# Side-chain swaps in a minibinder against a Dabb family protein

The target was a Dabb family protein from Methylothermaceae.

Target sequence: MKYWLLVSWLFFCGAAMAGDLERPGRVKHVVLIQLKNPEDLGRFMGLSKRLVKLPGVVRYSIGPTVPKEDERKEGFDVGVVVTLENRQALYDYLRHPRHQEIIEAMRPLVARIEVFDFVTH

Starting binder: EPEYYYAYYLGFEYDRDNGYTFYFSRDSLEAFYDFLEANDDLDDPEERAAIERALEEFRRELERR

This is the structural model for those sequences.
Amino acid sequence: MKYWLLVSWLFFCGAAMAGDLERPGRVKHVVLIQLKNPEDLGRFMGLSKRLVKLPGVVRYSIGPTVPKEDERKEGFDVGVVVTLENRQALYDYLRHPRHQEIIEAMRPLVARIEVFDFVTH
Amino acid sequence: EPEYYYAYYLGFEYDRDNGYTFYFSRDSLEAFYDFLEANDDLDDPEERAAIERALEEFRRELERR
């Protein structure tokens, strides 16, 4: 179908001109979590899995922190890095109804959470 | 201290182009089973296949020892 190629080309040309010159790189959404009970690691991971296919997610990485003895006593249990297509994708991800639903399900398991967002290429 | 670093190796990555990769060690097996129980509605064949691959690799590692 040649007309859909033409439409894609026009959209691509417009997006390419604006996006390539002004688009920031991908966004890294970094989340550090301290669980109320360390035994909830598996449950937390199961909930987090439901977030990975949300629109704009390029990569989702989750795992336990690498504790040192002193850091374990005061530190986080779980690290998450979500790579999103761009800043708008991060905004849409955070507002997505499924994201909100899963965060509410996670709330009873979480003692502390810290978030750090930054841009890379 | 070295055994401490391996006690809780349970994690995963999802890549939009490459799918799931699951990680776990013997010391994380209980947490991994809790993960499966907490999310027993694994209706995604790609995810299920990746989990089955991870379990098979774990089983083979045990047999090599």

All structures and binding effects described here were computed, and none was measured.

## The strand edge and a flanking loop

The F12S mutant underperformed the starting binder in silico. The binder's F12 had lain against target M45, K49, V52, Y60 and I62. Serine kept only the backbone hydrogen bond to I62, and the binder shifted. Strand pairing apparently needed the support of a large nonpolar side chain on this patch.

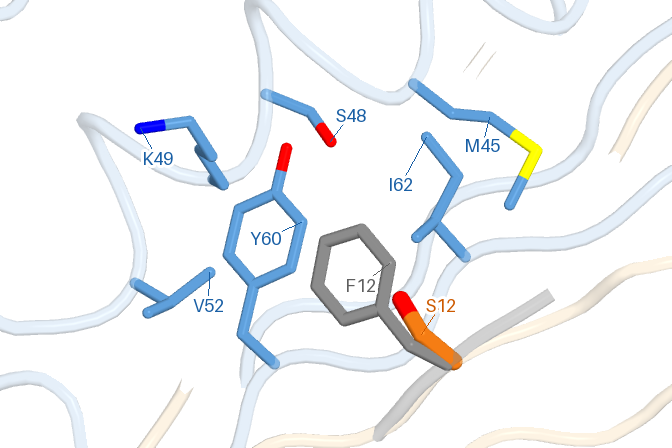
F12S, with the old side chain in gray, the new one in orange, and target M45, S48, K49, V52, Y60 and I62 in blue. Dashes in these pictures mark polar contacts in a single prediction; the text counts only contacts that most of the models share.

L42D outperformed the starting binder in silico. The binder's loop leucine had only grazed target K49, whereas aspartate formed a salt bridge with it, a plausibly better use of a position beside a positive charge. This mutant became the parent sequence, the design on which further swaps were made.

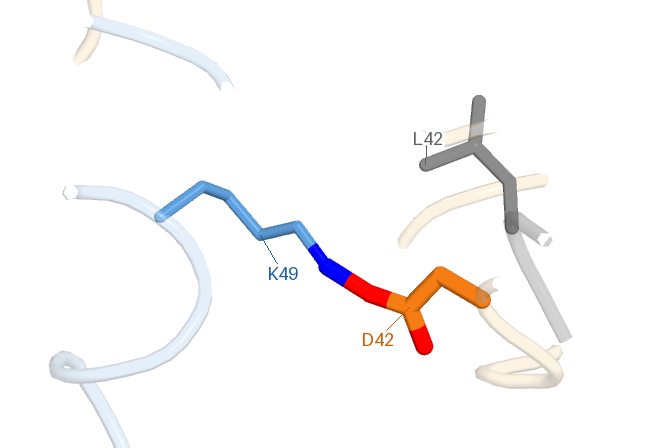
L42D beside target K49.

With G11A, computed performance stayed level, and the swap was not kept. Glycine in the binder's first strand had skimmed target M45, I62 and G63. Alanine also brushed P64, but its methyl group found little to bury itself against.

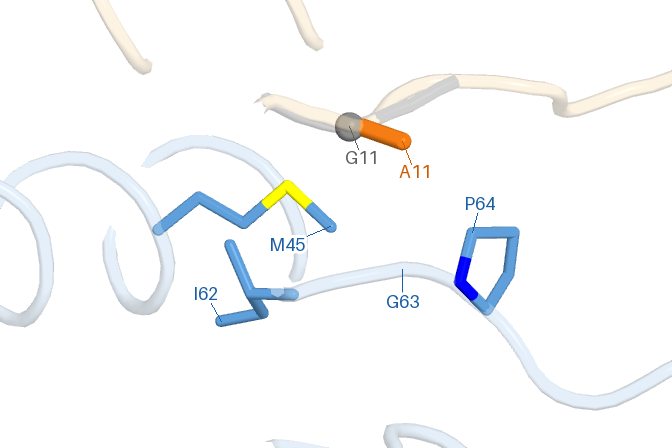
G11A with target M45, I62, G63 and P64.

## Along the target helix

A38I matched the parent sequence in silico and was not adopted. In the binder's loop, alanine had touched target R43 and made a backbone hydrogen bond with R50. Isoleucine covered R43, G46 and L47, but that bond disappeared, as did a salt bridge from binder D41 to R50. Gains and losses may have canceled.

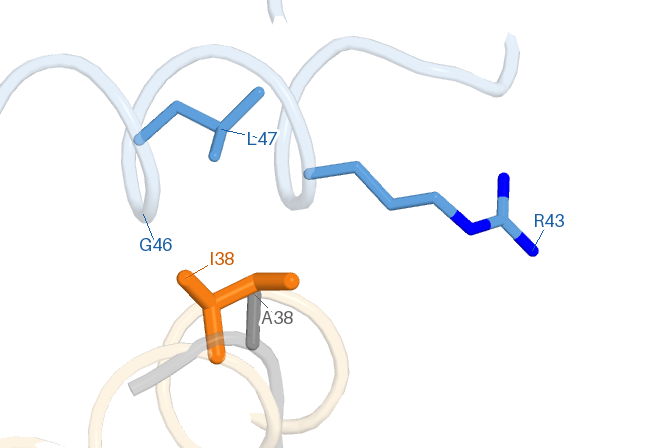
A38I with target R43, G46 and L47, the old binder overlaid on the new pose.

The Y14F/D42T/E47D mutant underperformed in silico. At binder position 14, phenylalanine preserved tyrosine's contacts with target V52, K53 and Y60. T42, however, gave up the salt bridge to target K49, and the shorter D47 paired with K53 instead of K49. Lost charge pairing at K49 was a likely cause, although the swaps were not tested separately.

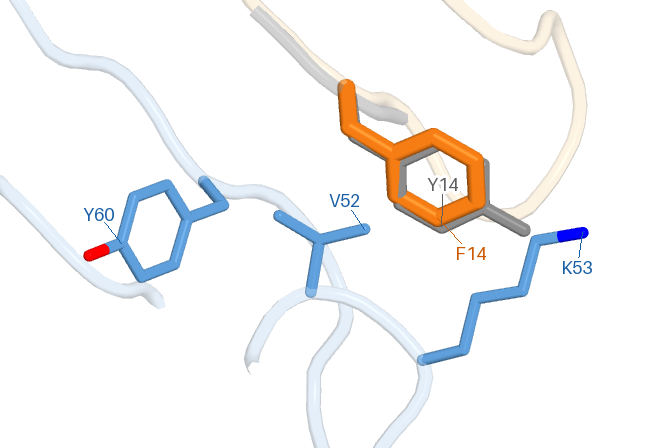
Y14F with target V52, K53 and Y60.

F35L/N39T/R48E outperformed the parent sequence in silico and replaced it. Leucine in the binder's first helix retained phenylalanine's contacts with target G42, M45 and G46 but released K49. Binder residue 39 moved from G46 to K49, which binder F22 now also touched. Residue 48 made no lasting contact in either form, though glutamate may have suited the generally positive target surface. No single swap could be credited.

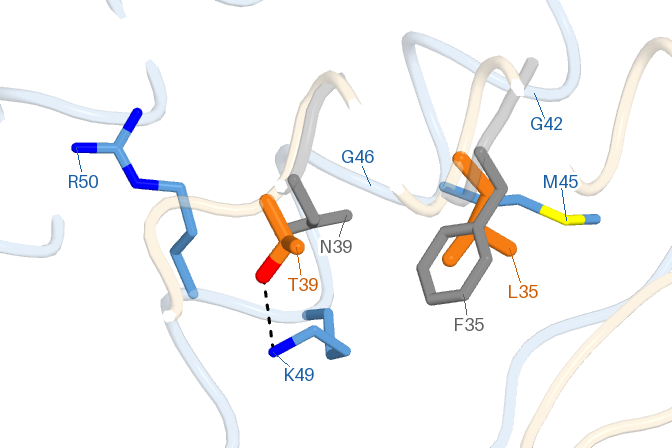
F35L and N39T with target G42, M45, G46, K49 and R50.

## The binder's core and the surface around target K49

Y33I underperformed in silico. Neither residue at this position in the binder's first helix had a steady target contact, yet the binding geometry changed. Binder L10 left target L41 and M45, binder Y20 left K53, and binder Y6 settled on G42, M45 and G46. The effect was presumably indirect, perhaps through the binder's own packing.

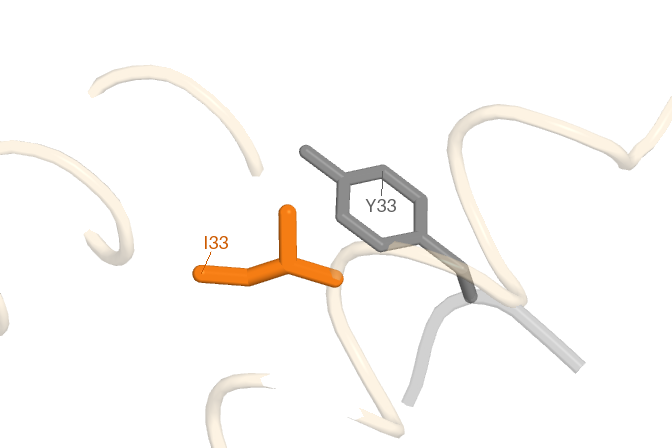
Y33I, with the old binder overlaid on the new pose and no target residue near enough to draw.

By a wide margin, Y20E underperformed the parent sequence in silico. Tyrosine on the binder's second strand had spanned target K49, V52 and K53. Glutamate formed a salt bridge with K49 but abandoned the other two, and the binder moved, again pulling its L10 off target L41 and M45. A charge pair seemed a poor substitute for a ring covering valine and the nonpolar stems of the lysines.

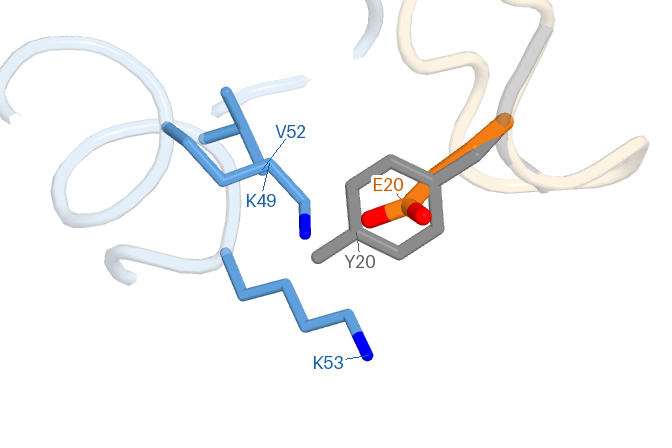
Y20E with target K49, V52 and K53.

E47R also underperformed severely in silico. Glutamate in the binder's second helix had rested against target K49 and formed a salt bridge with it. With arginine, no reliable bound arrangement was predicted, consistent with attraction turning into repulsion.

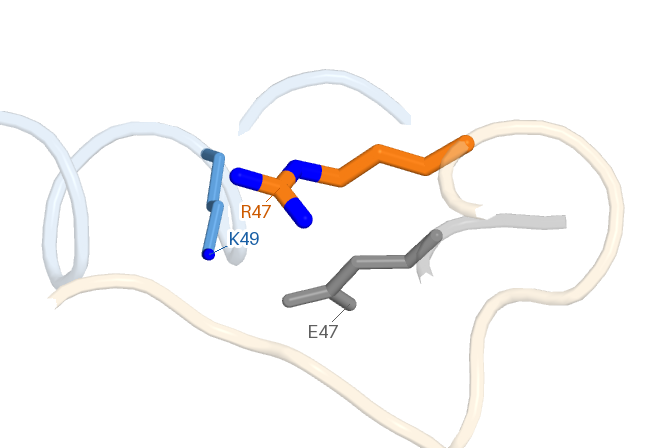
E47R beside target K49.

## The helix face from target L41 to R50

L35V performed on a par with the parent sequence in silico, and leucine stayed. The binder's leucine had covered target G42, M45 and G46. Valine touched G42, M45 and K49, with backbone hydrogen bonds involving G42 and K49. Either aliphatic residue appeared to suit this stretch, where glycines leave the helix surface open.

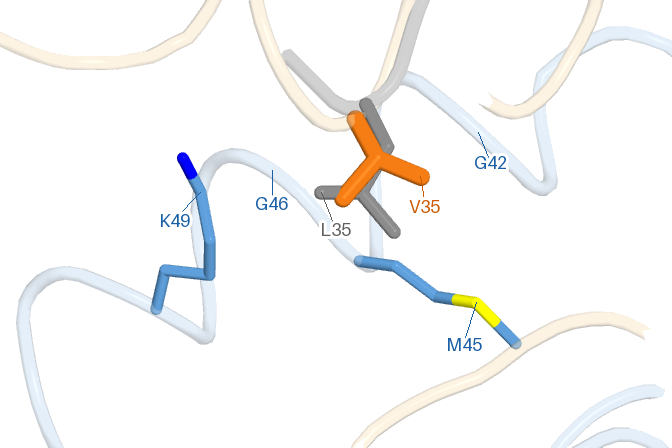
L35V with target G42, M45, G46 and K49.

The D34E/L35Y/A38E mutant underperformed in silico. Binder residue 34 still touched target G42, and tyrosine at 35 added K49 to leucine's contacts. Glutamate at 38 extended alanine's reach to target L47 and formed salt bridges with R43 and R50, while binder F22 lost K49. These mostly richer contacts did not explain the decline.

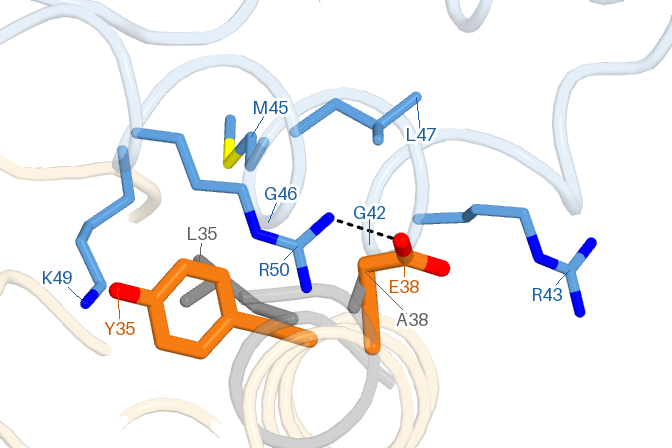
L35Y and A38E with target G42, R43, M45, G46, L47, K49 and R50.

D40E made no appreciable difference in silico and was dropped. The binder's loop aspartate had leaned on target R50 and formed a salt bridge with it, whereas the longer glutamate held no stable contact. That bridge evidently contributed little, as is common for exposed ion pairs.

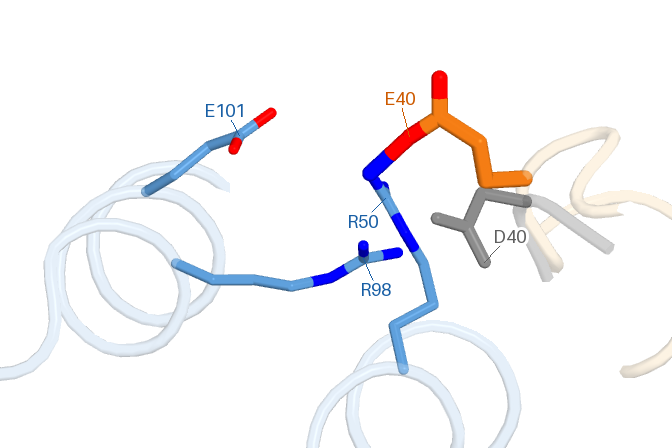
D40E with target R50, R98 and E101.

D40T likewise tied with the parent sequence in silico and was not retained. Threonine replaced the salt bridge to target R50 with a hydrogen bond, further suggesting that this binder position did not need a charge.

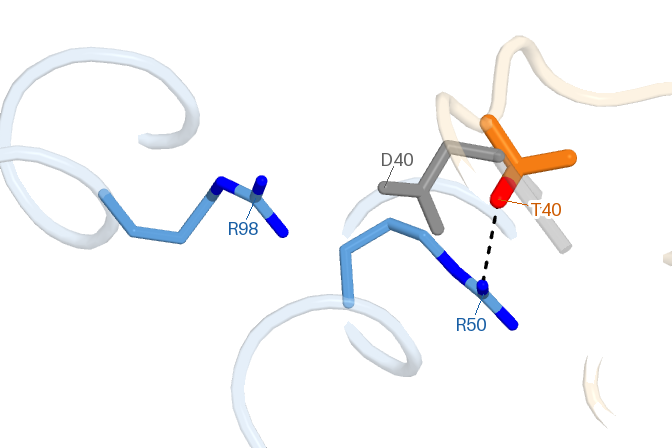
D40T with target R50 and R98.

A38I, now made in a binder carrying F35L/N39T/R48E, outperformed in silico and became the parent sequence. Alanine had touched target R43 and G46; isoleucine added L47 and a backbone hydrogen bond with K49. Binder L35 gained contact with K49, while binder T39 lost it and binder F12 lost M45. Since the same swap had earlier been neutral, its value probably depended on the surrounding residues. For instance, the bridge from binder D41 to target R50 was no longer there to lose.

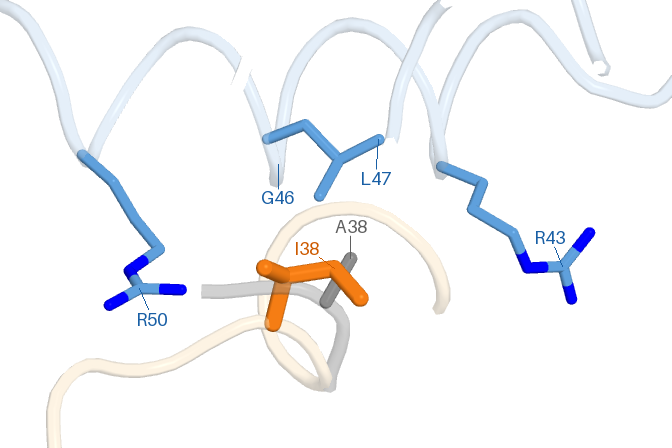
A38I with target R43, G46, L47 and R50.

## The margins of the hydrophobic patch

A7S/L10E/Y20L fell far behind, underperforming the parent sequence in silico. Binder A7 had made no regular contact, but L10 had sat against target L41 and M45, and Y20 against V52 and K53. The mutant yielded no dependable complex. Placing a charge on a nonpolar patch and removing an aromatic ring were both plausible causes, and they could not be told apart.

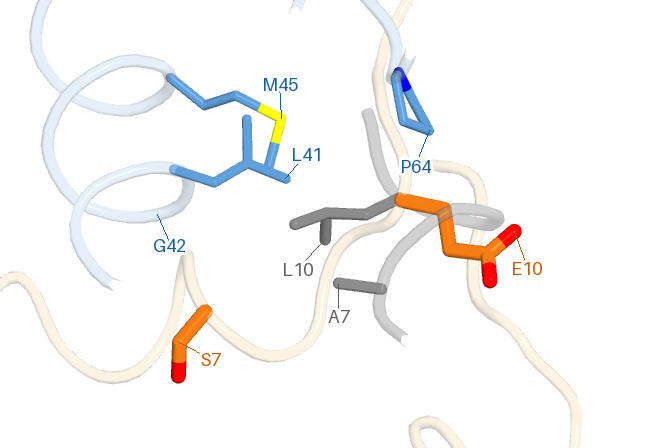
L10E and A7S with target L41, G42, M45 and P64.

For A31Q, the computed outcome was essentially unchanged, and the swap was left out. Alanine in the binder's first helix had hardly reached target G42. Glutamine touched L41 and hydrogen-bonded to the backbone of L41 and G42. Elsewhere, binder F12 regained target M45 and binder Y20 lost K53. The new bonds may merely have replaced ones to water.

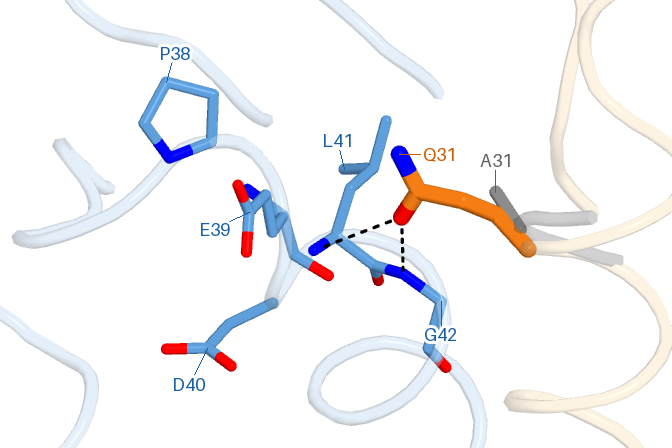
A31Q with target P38, E39, D40, L41 and G42.

Y14L/R16K/L36D underperformed heavily in silico. Binder Y14 had lain on target V52 and K53 and paired with the Y60 backbone. Binder R16 had paired with the backbone of target V58 and formed a salt bridge with E85, despite the like charge of nearby R26. No credible complex emerged for the mutant. Either swap could have loosened the strand, and aspartate in place of binder L36, which had no steady target contact, could have destabilized the fold.

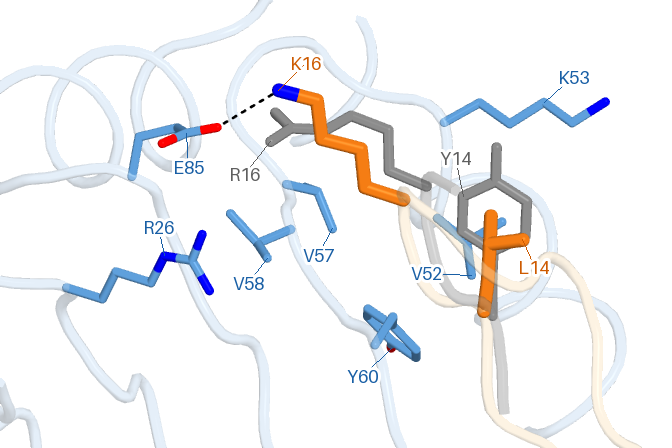
Y14L and R16K with target R26, V52, K53, V57, V58, Y60 and E85.

## The interface as a whole

The best design carried F35L/A38I/N39T/L42D/R48E. It outperformed the starting binder in silico by a large margin, and its interface was predicted with confidence.

Final binder: EPEYYYAYYLGFEYDRDNGYTFYFSRDSLEAFYDLLEITDDDDDPEEEAAIERALEEFRRELERR

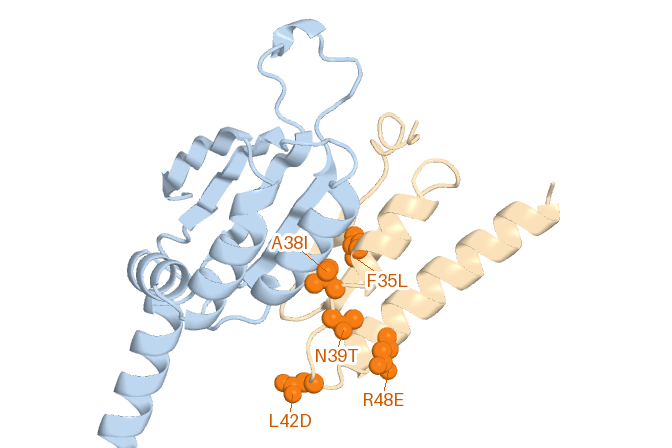
The final complex, with the target in pale blue, the binder in pale orange and side chains that differ from the start as orange spheres.

The predictions favored a binder strand paired with the target backbone at V58, Y60 and I62, backed by large nonpolar side chains. Binder F12 and Y20 had the clearest support, covering the target surface around V52, with Y14 beside them and L10 on target L41 and M45. Against the target helix at G42 and G46, leucine or valine served at binder position 35, and isoleucine helped at 38 once the surrounding sequence had changed.

Around this core, the predictions favored acidic residues facing the target's basic ones, above all binder E47 at target K49. Binder D42 helped when introduced, although its bridge was not among the final contacts. Binder D44 and E46 met target K53, and binder E13 and D15 met R59, but these were never varied. Binder position 40 was tolerant.

The changes to avoid, by these predictions, were a positive charge at binder position 47, small or charged replacements for the rings at 12 and 20, and disturbance of supporting residues such as Y33. Extra polar contacts at the rim did not by themselves ensure better predicted binding.